User: The target is a PAS domain-containing protein from Loktanella, possibly just one domain of it, and the binder is a 70-residue minibinder.

Target sequence: MFETTDPTRAPAMPGTASCLSPDEQAILHLLETDWRQMCSGQVVPDHAQLDPHALHDALPHAFLLHRTAPGAVRVRVAGQRLHDMLRMDPRGMSFGAFFAAGSRDAALRIVESAFDGPAVVNLPLTAARGLGRRALRAELLLLPMQDALGQVTRMMGALVAAGPPGQRGYRFDIANDGPLRHDTLGLPFPDRRTVRSQPVARARTPLRLVVNNG

Starting binder: PVLRRRLRLAGREYDAEIIEEDGEAYIYIPELDRKFDWMALIFTMPEDRENNVLTVELDDGSVLELPRRR

Here is the predicted structure of the unmutated complex.
Amino acid sequence: MFETTDPTRAPAMPGTASCLSPDEQAILHLLETDWRQMCSGQVVPDHAQLDPHALHDALPHAFLLHRTAPGAVRVRVAGQRLHDMLRMDPRGMSFGAFFAAGSRDAALRIVESAFDGPAVVNLPLTAARGLGRRALRAELLLLPMQDALGQVTRMMGALVAAGPPGQRGYRFDIANDGPLRHDTLGLPFPDRRTVRSQPVARARTPLRLVVNNG
Amino acid sequence: PVLRRRLRLAGREYDAEIIEEDGEAYIYIPELDRKFDWMALIFTMPEDRENNVLTVELDDGSVLELPRRR
């Protein structure tokens, strides 16, 4: 499914071009650029470093995942545009809730591999629109983040679609074409010298506007 | 390292810190001994572009504002 290659390579194949408009691509680029700035010499940034002013244009499309245990990856928060695309509140749900039933297992394996690498992942997506219309195209970006103990337990991501929300919520499949990335971070040996592919219970946290006293 | 912010709560300015407890991030106001779920705030704050500030209304009706750090 994923192939890790020399990062100096040009885009791999015909049909790997993004279907997003330049403005839509800029949302993904903004998120990844600010994520890289937050690293400041670390392999991944601490999730507390997120700056809402710097990321404001991306945040409506963005989400944060929390992995509490292997196989337990849940949506901690999500932006309003993503809520509108799904026509549901995804907070507290499995990451798999973004996907059509046939793609859930693959998506869950991919997000586990992004945590475990840790790795930056870009995943091309489609969703059925009905009425004989062409499928909606989207891209999913996953950016691993650490907690204060240095554990990679958070994933910032964005789902940017080449189209507006519909009346019914979209559920996504992993596309066969479009830009696909899996960039493993912090390896002891650079991938360009190896030929292997990389990784070939709890309570929900509600979204709230609430005062907590510690 | 502690991340510091200025914020306004109910029209008054305070110094705040971004802290982590049990892996969750909070914005904490030492003067009031109050903290707020940082990720929930970030993802729900609309931008007031005229004043370059992010705002949210809390459960008690008070307004929290986060001006740009610089």
């Amino acid at each position: 499914m994923f192939e890790t290659t020399d990062p100096t390579r040009a885009p791999a194949m015909p049909g790997t071009a993004s279907c997003l408009s330049p403005d839509e691509q800029a949302i993904l680029h903004l998120l990844e650029t600010d994520w890289r700035q937050m690293c400041s010499g670390q392999v991944v940034p601490d999730h507390a470093q997120l700056d809402p002013h710097a990321l404001h244009d991306a945040l409506p499309h963005a989400f944060l995942l929390h992995r509490t245990a292997p196989g337990a990856v849940r949506v901690r928060v999500a932006g309003q545009r993503l809520h509108d695309m799904l026509r549901m509140d995804p907070r507290g749900m499995s990451f798999g809730a973004f996907f059509a039933a046939g793609s859930r297992d693959a998506a869950l394996r991919i997000v586990e591999s992004a945590f475990d690498g840790p790795a930056v992942v870009n995943l091309p997506l489609t969703a059925a629109r009905g009425l004989g219309r062409r499928a909606l195209r989207a891209e999913l970006l996953l950016l691993p983040m650490q907690d204060a103990l240095g554990q990679v337990t958070r994933m910032m991501g964005a789902l940017v679609a080449a189209g507006p929300p519909g009346q019914r919520g979209y559920r996504f499949d992993i596309a066969n074409d479009g830009p696909l990335r899996h960039d493993t971070l912090g390896l002891p040996f650079p991938d360009r010298r190896t030929v292997r592919s990389q990784p070939v219970a709890r309570a929900r946290t509600p979204l709230r506007l609430v005062v907590n006293n510690g | 390292p502690v991340l510091r912010r200025r914020l306004r709560l109910a029209g008054r300015e305070y110094d705040a810190e971004i802290i982590e407890e049990d892996g969750e991030a909070y914005i904490y106001i030492p003067e009031l001994d109050r903290k707020f779920d940082w990720m929930a705030l970030i993802f729900t704050m609309p931008e007031d572009r005229e004043n370059n500030v992010l705002t949210v209304e809390l459960d008690d009706g008070s307004v929290l504002e986060l001006p740009r750090r610089r």

What is the site like?

Model: It runs along target residues Asp46 to Pro60 and onto neighboring strands. The binder's helix, carrying Trp38, Met39, Ile42 and Phe43, lies against a hydrophobic patch that includes the target's Leu50, Pro52, Leu59, Leu64 and Val77. Nearby, target Arg76 and Arg154 supply positive charge. All structures and outcomes here are computed, and none rests on measured binding.

User: The starting binder is our first reference. What happens with Ile18 to Val, Phe43 to Leu, Leu54 to Met and Arg68 to His?

Model: This variant is a far poorer predicted binder, with no reliable pose. In the reference, Phe43 nestles among target Leu59, Ala62, Phe63, Val77 and Ala78, while Ile18 touches target Ala48, and Leu54 and Arg68 meet target His53. Leucine may underfill the aromatic ring's space, but any of the mutations could contribute.

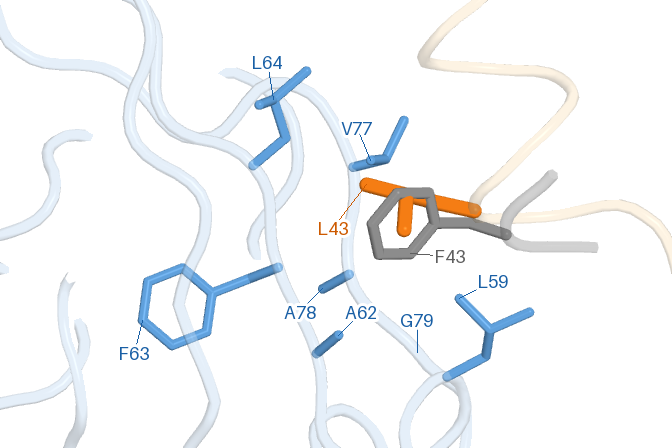
Phe43 to Leu near target Leu59, Phe63 and Val77, with the old side chain gray, the new one orange and target residues blue. Here and below, any dashes link polar atoms that lie close in one sampled model; the text follows the consensus of the predictions, so the two can differ.

User: What about Leu3 to Ile, Met39 to Glu, Glu47 to Pro and Asn52 to Asp?

Model: The calculation favors this variant, and it becomes the reference. Met39 lay against target Leu50, Leu64 and Val77; Glu39 keeps the Leu64 contact, hydrogen-bonds to His47 and forms salt bridges with Arg76 and Arg154. Pro47 gives up a hydrogen bond to target His56 but removes a negative charge near target Asp57. Positions 3 and 52 keep similar contacts. Better charge matching is a plausible explanation, though no mutation is isolated.

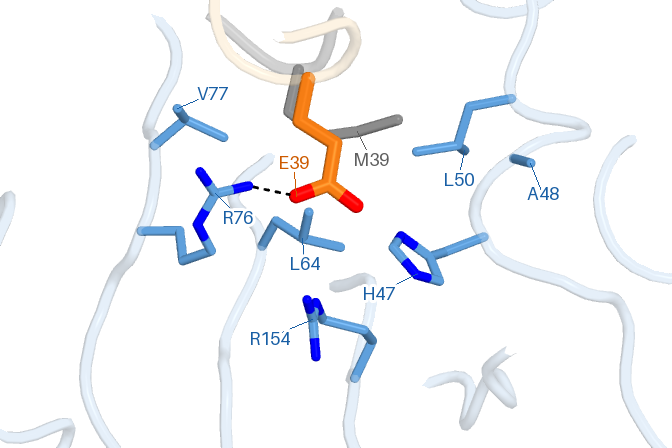
Met39 to Glu beside target His47, Leu64, Arg76 and Arg154.

User: And Glu24 to Pro alone?

Model: It is far inferior by the score. Salt bridges to target Arg76 and Arg154 give way to simple contact with Arg76, the pose moves, and binder Gly23 loses its backbone hydrogen bond to target His47. Proline restricts the backbone and lacks an amide hydrogen, so it may distort this strand.

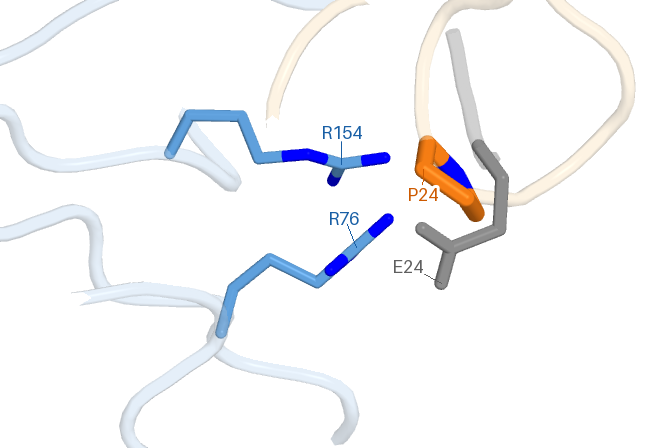
Glu24 to Pro near target Arg76 and Arg154, with the old binder laid onto the new pose.

User: How do Ile3 to Val, Ile42 to Val, Phe43 to Lys and Arg49 to Leu fare?

Model: They are strongly disfavored, and the calculation finds no convincing placement. Ile42 normally rests on target Leu50, Pro52 and Leu59, Ile3 touches target Gln49, and Arg49 pairs with target Asp57. Shortening the isoleucines, removing that pairing and putting lysine's charge into the hydrophobic patch could all be costly.

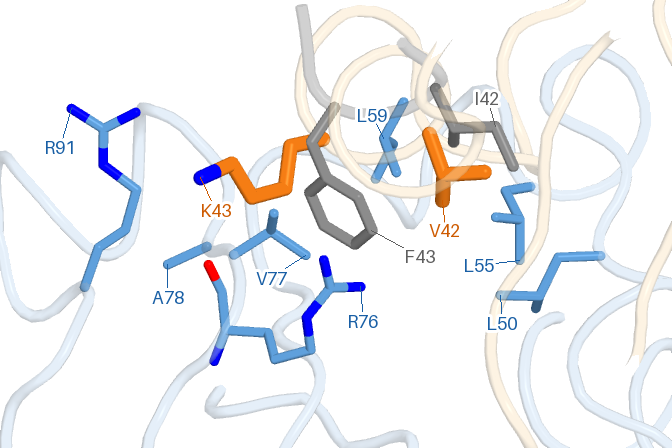
Phe43 to Lys and Ile42 to Val near target Leu50, Leu59 and Val77, laid onto the reference pose.

User: What comes of Glu20 to Tyr, Phe43 to Trp, Glu50 to His and Pro67 to Asp?

Model: The result is a much poorer predicted binder whose pose is uncertain. Binder positions 50 and 67 had little target contact. Suspicion falls more on losing Glu20, which hydrogen-bonds to the backbone of target Ala148, or on enlarging the closely surrounded Phe43.

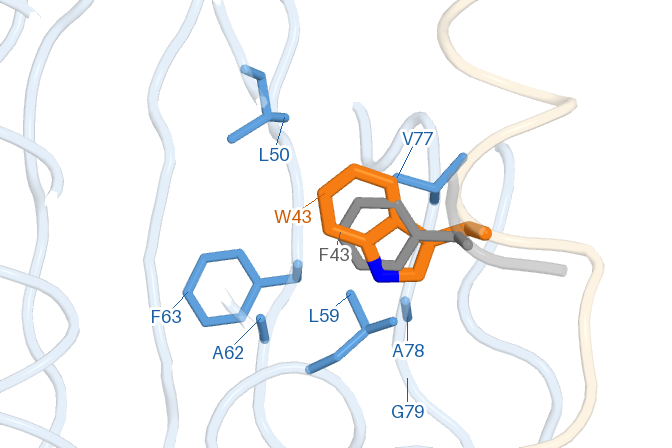
Phe43 to Trp among target Leu50, Leu59, Phe63 and Val77.

User: Suppose we take Ile3 to Leu, Asp37 to Asn and Phe43 to Leu.

Model: That is heavily disfavored, with no dependable complex. Leu3 restores the starting residue, so the other mutations are likelier causes. Neutral asparagine cannot make Asp37's salt bridge with target Arg76, and leucine again offers the hydrophobic patch less surface.

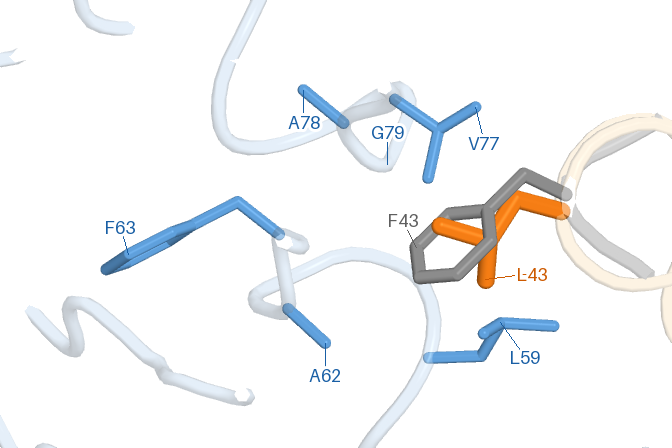
Phe43 to Leu near target Leu59, Phe63 and Val77, laid onto the reference pose.

User: What about Glu20 to Met, Arg49 to Leu and Arg68 to Ile?

Model: By the score, this variant is greatly inferior, and its placement is unresolved. Hydrophobic side chains replace Glu20 by target Ala148, Arg49 by target Asp57 and Arg68 on target His53. The polar partners around the patch are probably poorly served by them.

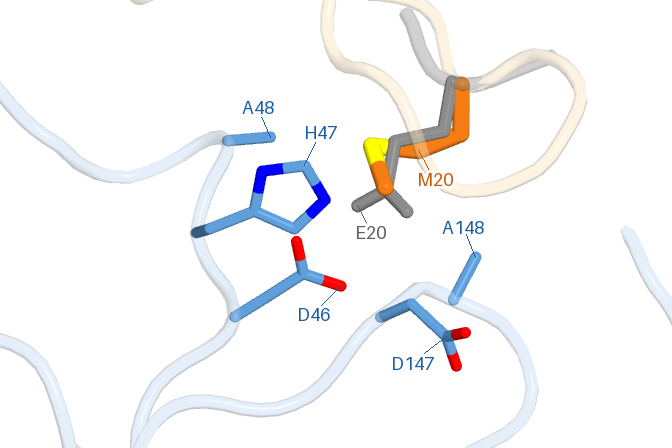
Glu20 to Met near target Asp46, Asp147 and Ala148, laid onto the reference pose.

User: What does Arg5 to Tyr do?

Model: It gives a better predicted binder, which is the new reference. Arg5's salt bridge with target Asp51 disappears, and tyrosine only grazes Asp51 and Pro52. However, binder Arg69 gains hydrogen bonds to the backbone of target Gln49 and Leu50, and binder Glu20 gains one to target His47. The benefit may be indirect, perhaps from letting Arg69 settle against the target.

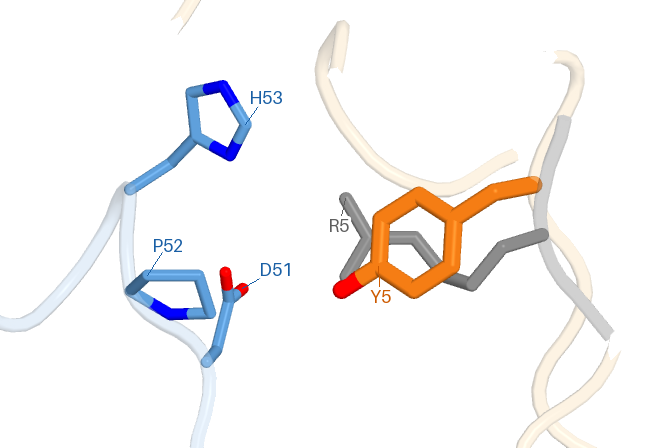
Arg5 to Tyr beside target Asp51, Pro52 and His53.

User: Next are Glu39 to Trp, Leu66 to Val and Arg68 to Asn.

Model: The calculation disfavors them. Trp39 spreads over target His47, Leu50, Leu64, Val77 and Met145 but forfeits the salt bridges to Arg76 and Arg154. Val66 loses its packing against target His53, while Asn68 keeps contact there. Binder Trp38 also loses touch with target Ala48. The added hydrophobic contact apparently fails to offset these losses.

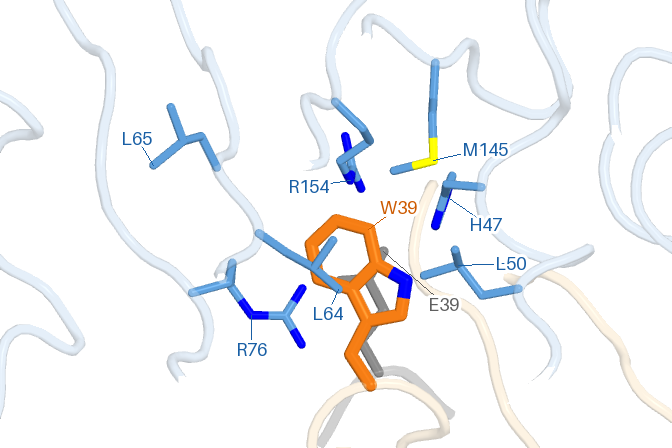
Glu39 to Trp near target His47, Leu64, Arg76 and Arg154.

User: And Tyr5 to Glu?

Model: This is a poorer predicted binder. Glu5 makes no lasting target contact, binder Arg69 loses its salt bridge with target Asp51, and binder Glu20 loses its hydrogen bond to target His47. An acid near Asp51 may repel it or compete for Arg69.

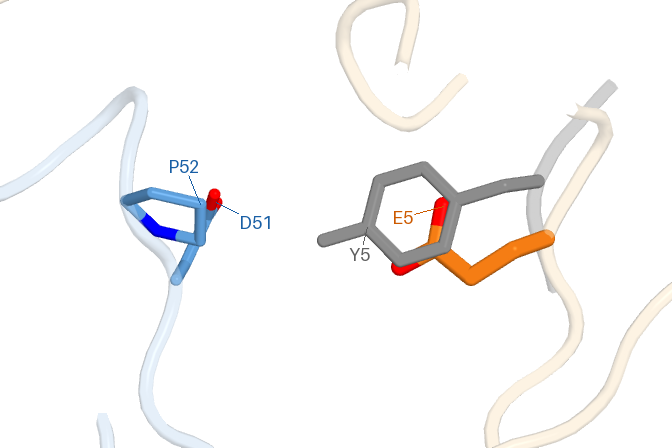
Tyr5 to Glu near target Asp51 and Pro52.

User: How about Glu20 to Val, Glu24 to Ser and Arg68 to Asp?

Model: The variant is far inferior by the score and lacks a trustworthy pose. It removes the side chains that hydrogen-bonded to target His47 and Ala148 and paired with target Arg76 and Arg154. It also reverses the charge beside target His53. Which change matters most is unclear.

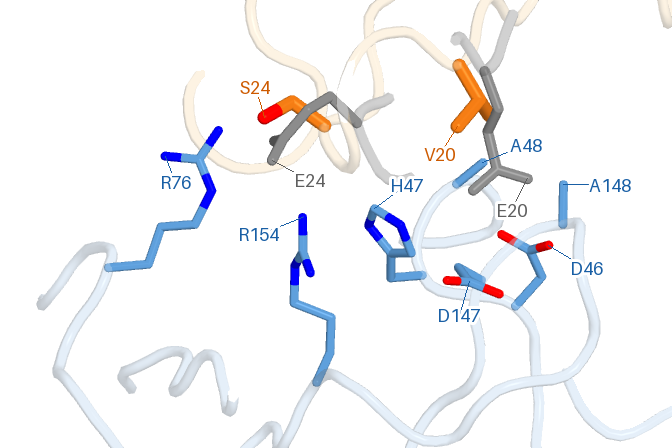
Glu20 to Val and Glu24 to Ser near target His47, Arg76, Ala148 and Arg154, laid onto the reference pose.

User: What happens with Glu24 to Gly, Ala25 to Gly, Asp37 to Ser and Ile42 to Leu?

Model: These are strongly disfavored, leaving no clear binding pose. Acids facing target Arg76 disappear, as does the methyl group touching target Ala48. Adjacent glycines may also loosen the strand, and leucine changes the shape presented to target Leu50, Pro52 and Leu59.

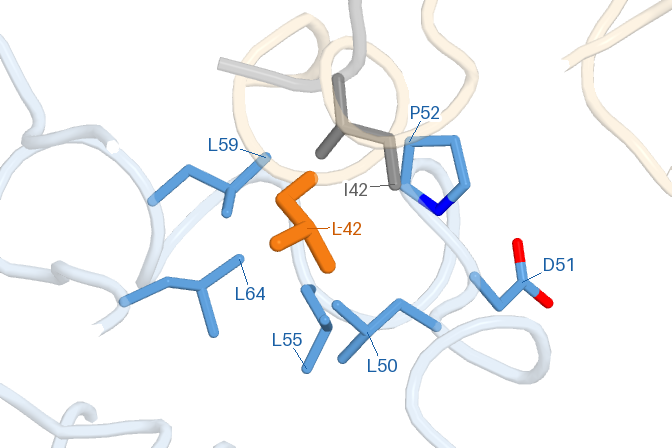
Ile42 to Leu among target Leu50, Pro52 and Leu59, laid onto the reference pose.

User: And Ile18 to Thr, Ala25 to Val and Leu54 to Ile?

Model: Together they make a much poorer predicted binder. Ile54 still touches target Pro52 and His53, but Thr18 leaves target Ala48, while Val25 contacts both Ala48 and His47. The pose shifts, separating binder Trp38 from Ala48 and breaking binder Glu39's salt bridge with target Arg154. The bulkier valine may wedge the surfaces apart.

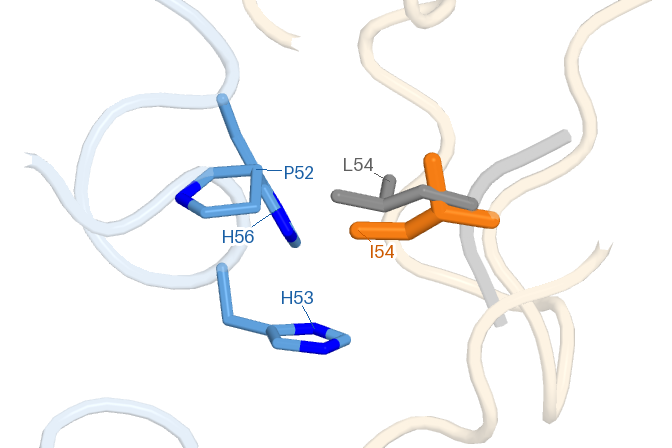
Leu54 to Ile beside target Pro52, His53 and His56, with the old binder laid onto the new pose.

User: What of Tyr5 to Arg, Glu20 to Gly and Glu39 to Arg?

Model: The calculation disfavors this by a wide margin and cannot place the binder reliably. Arg39 brings positive charge where glutamate paired with target Arg76 and Arg154, so repulsion is likely. The variant also undoes the favorable Tyr5 mutation and removes Glu20's side chain.

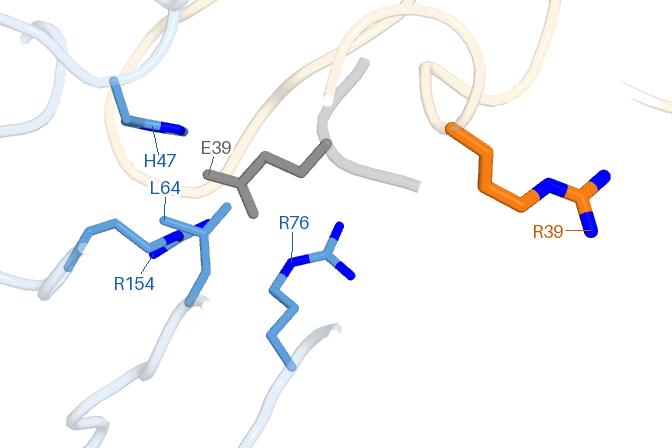
Glu39 to Arg near target His47, Arg76 and Arg154, laid onto the reference pose.

User: What about Glu24 to Ala alone?

Model: It is about level by the score, so the reference stays. The salt bridges to target Arg76 and Arg154 vanish, and alanine only brushes His47 and Arg154. Those bridges therefore seem dispensable, perhaps because binder Asp37 and Glu39 already serve the arginines. This suggests that proline's penalty here comes from backbone geometry more than lost charge.

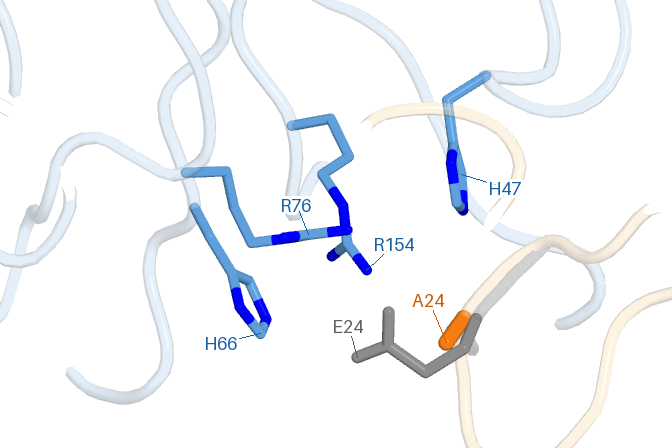
Glu24 to Ala near target His47, Arg76 and Arg154.

User: How do Ala25 to Leu, Glu39 to His and Arg49 to Pro compare?

Model: The variant is inferior by the score. His39 bonds to the backbone of target His47 and touches Leu50, Leu64 and Val77, but makes no salt bridges. Pro49 loses arginine's contact with target His56. Leu25 reaches target His47, while binder Ile18 and Glu20 lose contacts with target Ala48 and His47 respectively, possibly through crowding.

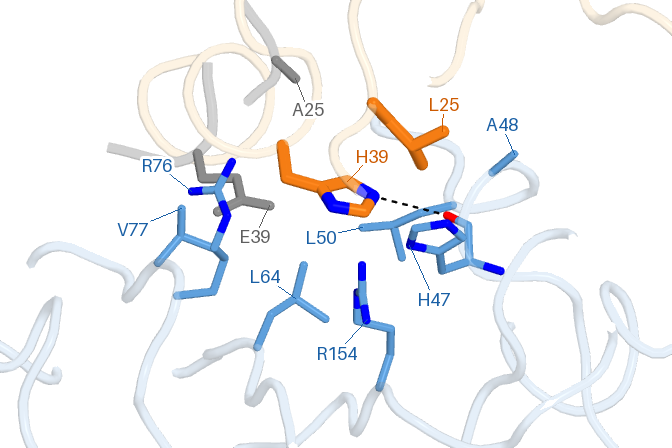
Glu39 to His and Ala25 to Leu near target His47, Ala48, Arg76 and Arg154.

User: And Ala25 to Tyr, Glu39 to Met and Phe43 to Trp?

Model: This too is a poorer predicted binder, despite new hydrogen bonds from Tyr25 to target Asp46 and Ala148, and from Trp43 to the backbone of target Ala62. Met39 cannot form salt bridges, the pose moves, and binder Ile18 and Glu20 again lose contacts. Tryptophan can evidently fit the patch in the model, but its own effect remains unknown.

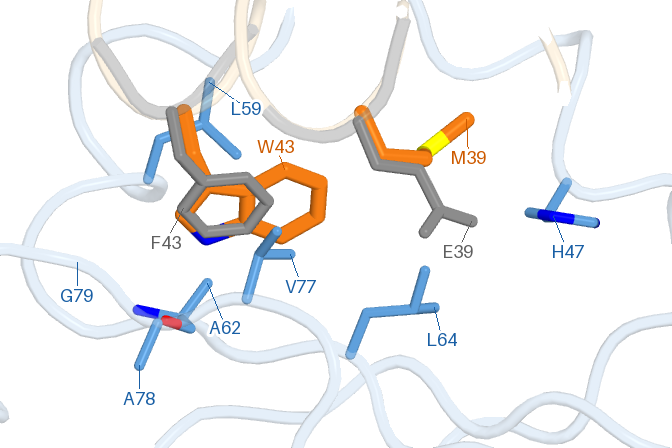
Phe43 to Trp and Glu39 to Met near target His47, Ala62 and Leu64, with the old binder laid onto the new pose.

User: What about Ile27 to Leu, Val53 to Ile and Arg70 to Gln?

Model: The variant is superior by the score and becomes the reference. Binder positions 27 and 70 make no persistent target contact before or after, and Ile53, like valine, only skims target His53. Binder Arg49 gains packing against target Asp57, but the contacts do not really explain the improvement.

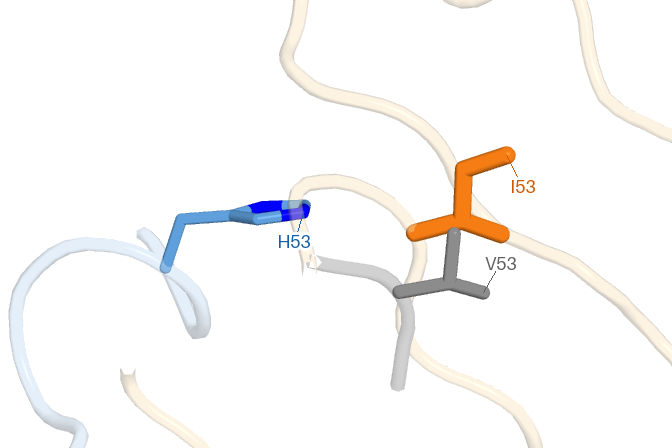
Val53 to Ile beside target His53.

User: Which design is best overall?

Model: This last one, a far better predicted binder than the start, with a confidently modelled interface. It carries Leu3 to Ile, Arg5 to Tyr, Ile27 to Leu, Met39 to Glu, Glu47 to Pro, Asn52 to Asp, Val53 to Ile and Arg70 to Gln.

Final binder: PVIRYRLRLAGREYDAEIIEEDGEAYLYIPELDRKFDWEALIFTMPPDRENDILTVELDDGSVLELPRRQ

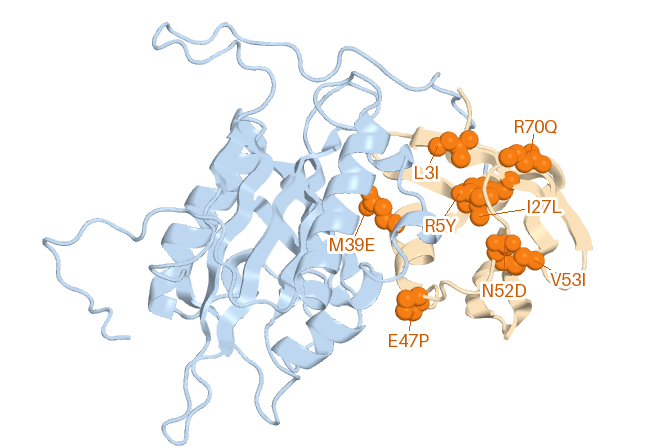
The final complex, with the target pale blue, the binder pale orange and side chains that differ from the start as orange spheres.

User: So what does this target want from a binder?

Model: The predictions favor a hydrophobic center, with binder Trp38, Ile42 and Phe43 covering the target surface from Leu50 and Pro52 across to Val77. Beside it, they favor acids at binder positions 37 and 39 facing target Arg76 and Arg154. Around the edge, the best design has Glu20 bonding to target His47 and Ala148, Ile18 and a small Ala25 against target Ala48, Leu54 and Leu66 on target His53, and Arg49 and Arg69 paired with target Asp57 and Asp51.

Single mutations give the clearest guidance: tyrosine is favored over arginine or glutamate at position 5, and position 24 tolerates alanine but not proline. The other warnings are less certain because they come from combined mutations. They point to avoiding replacement of Phe43 or Glu20, extra bulk at position 25, and neutral or positive side chains at position 39.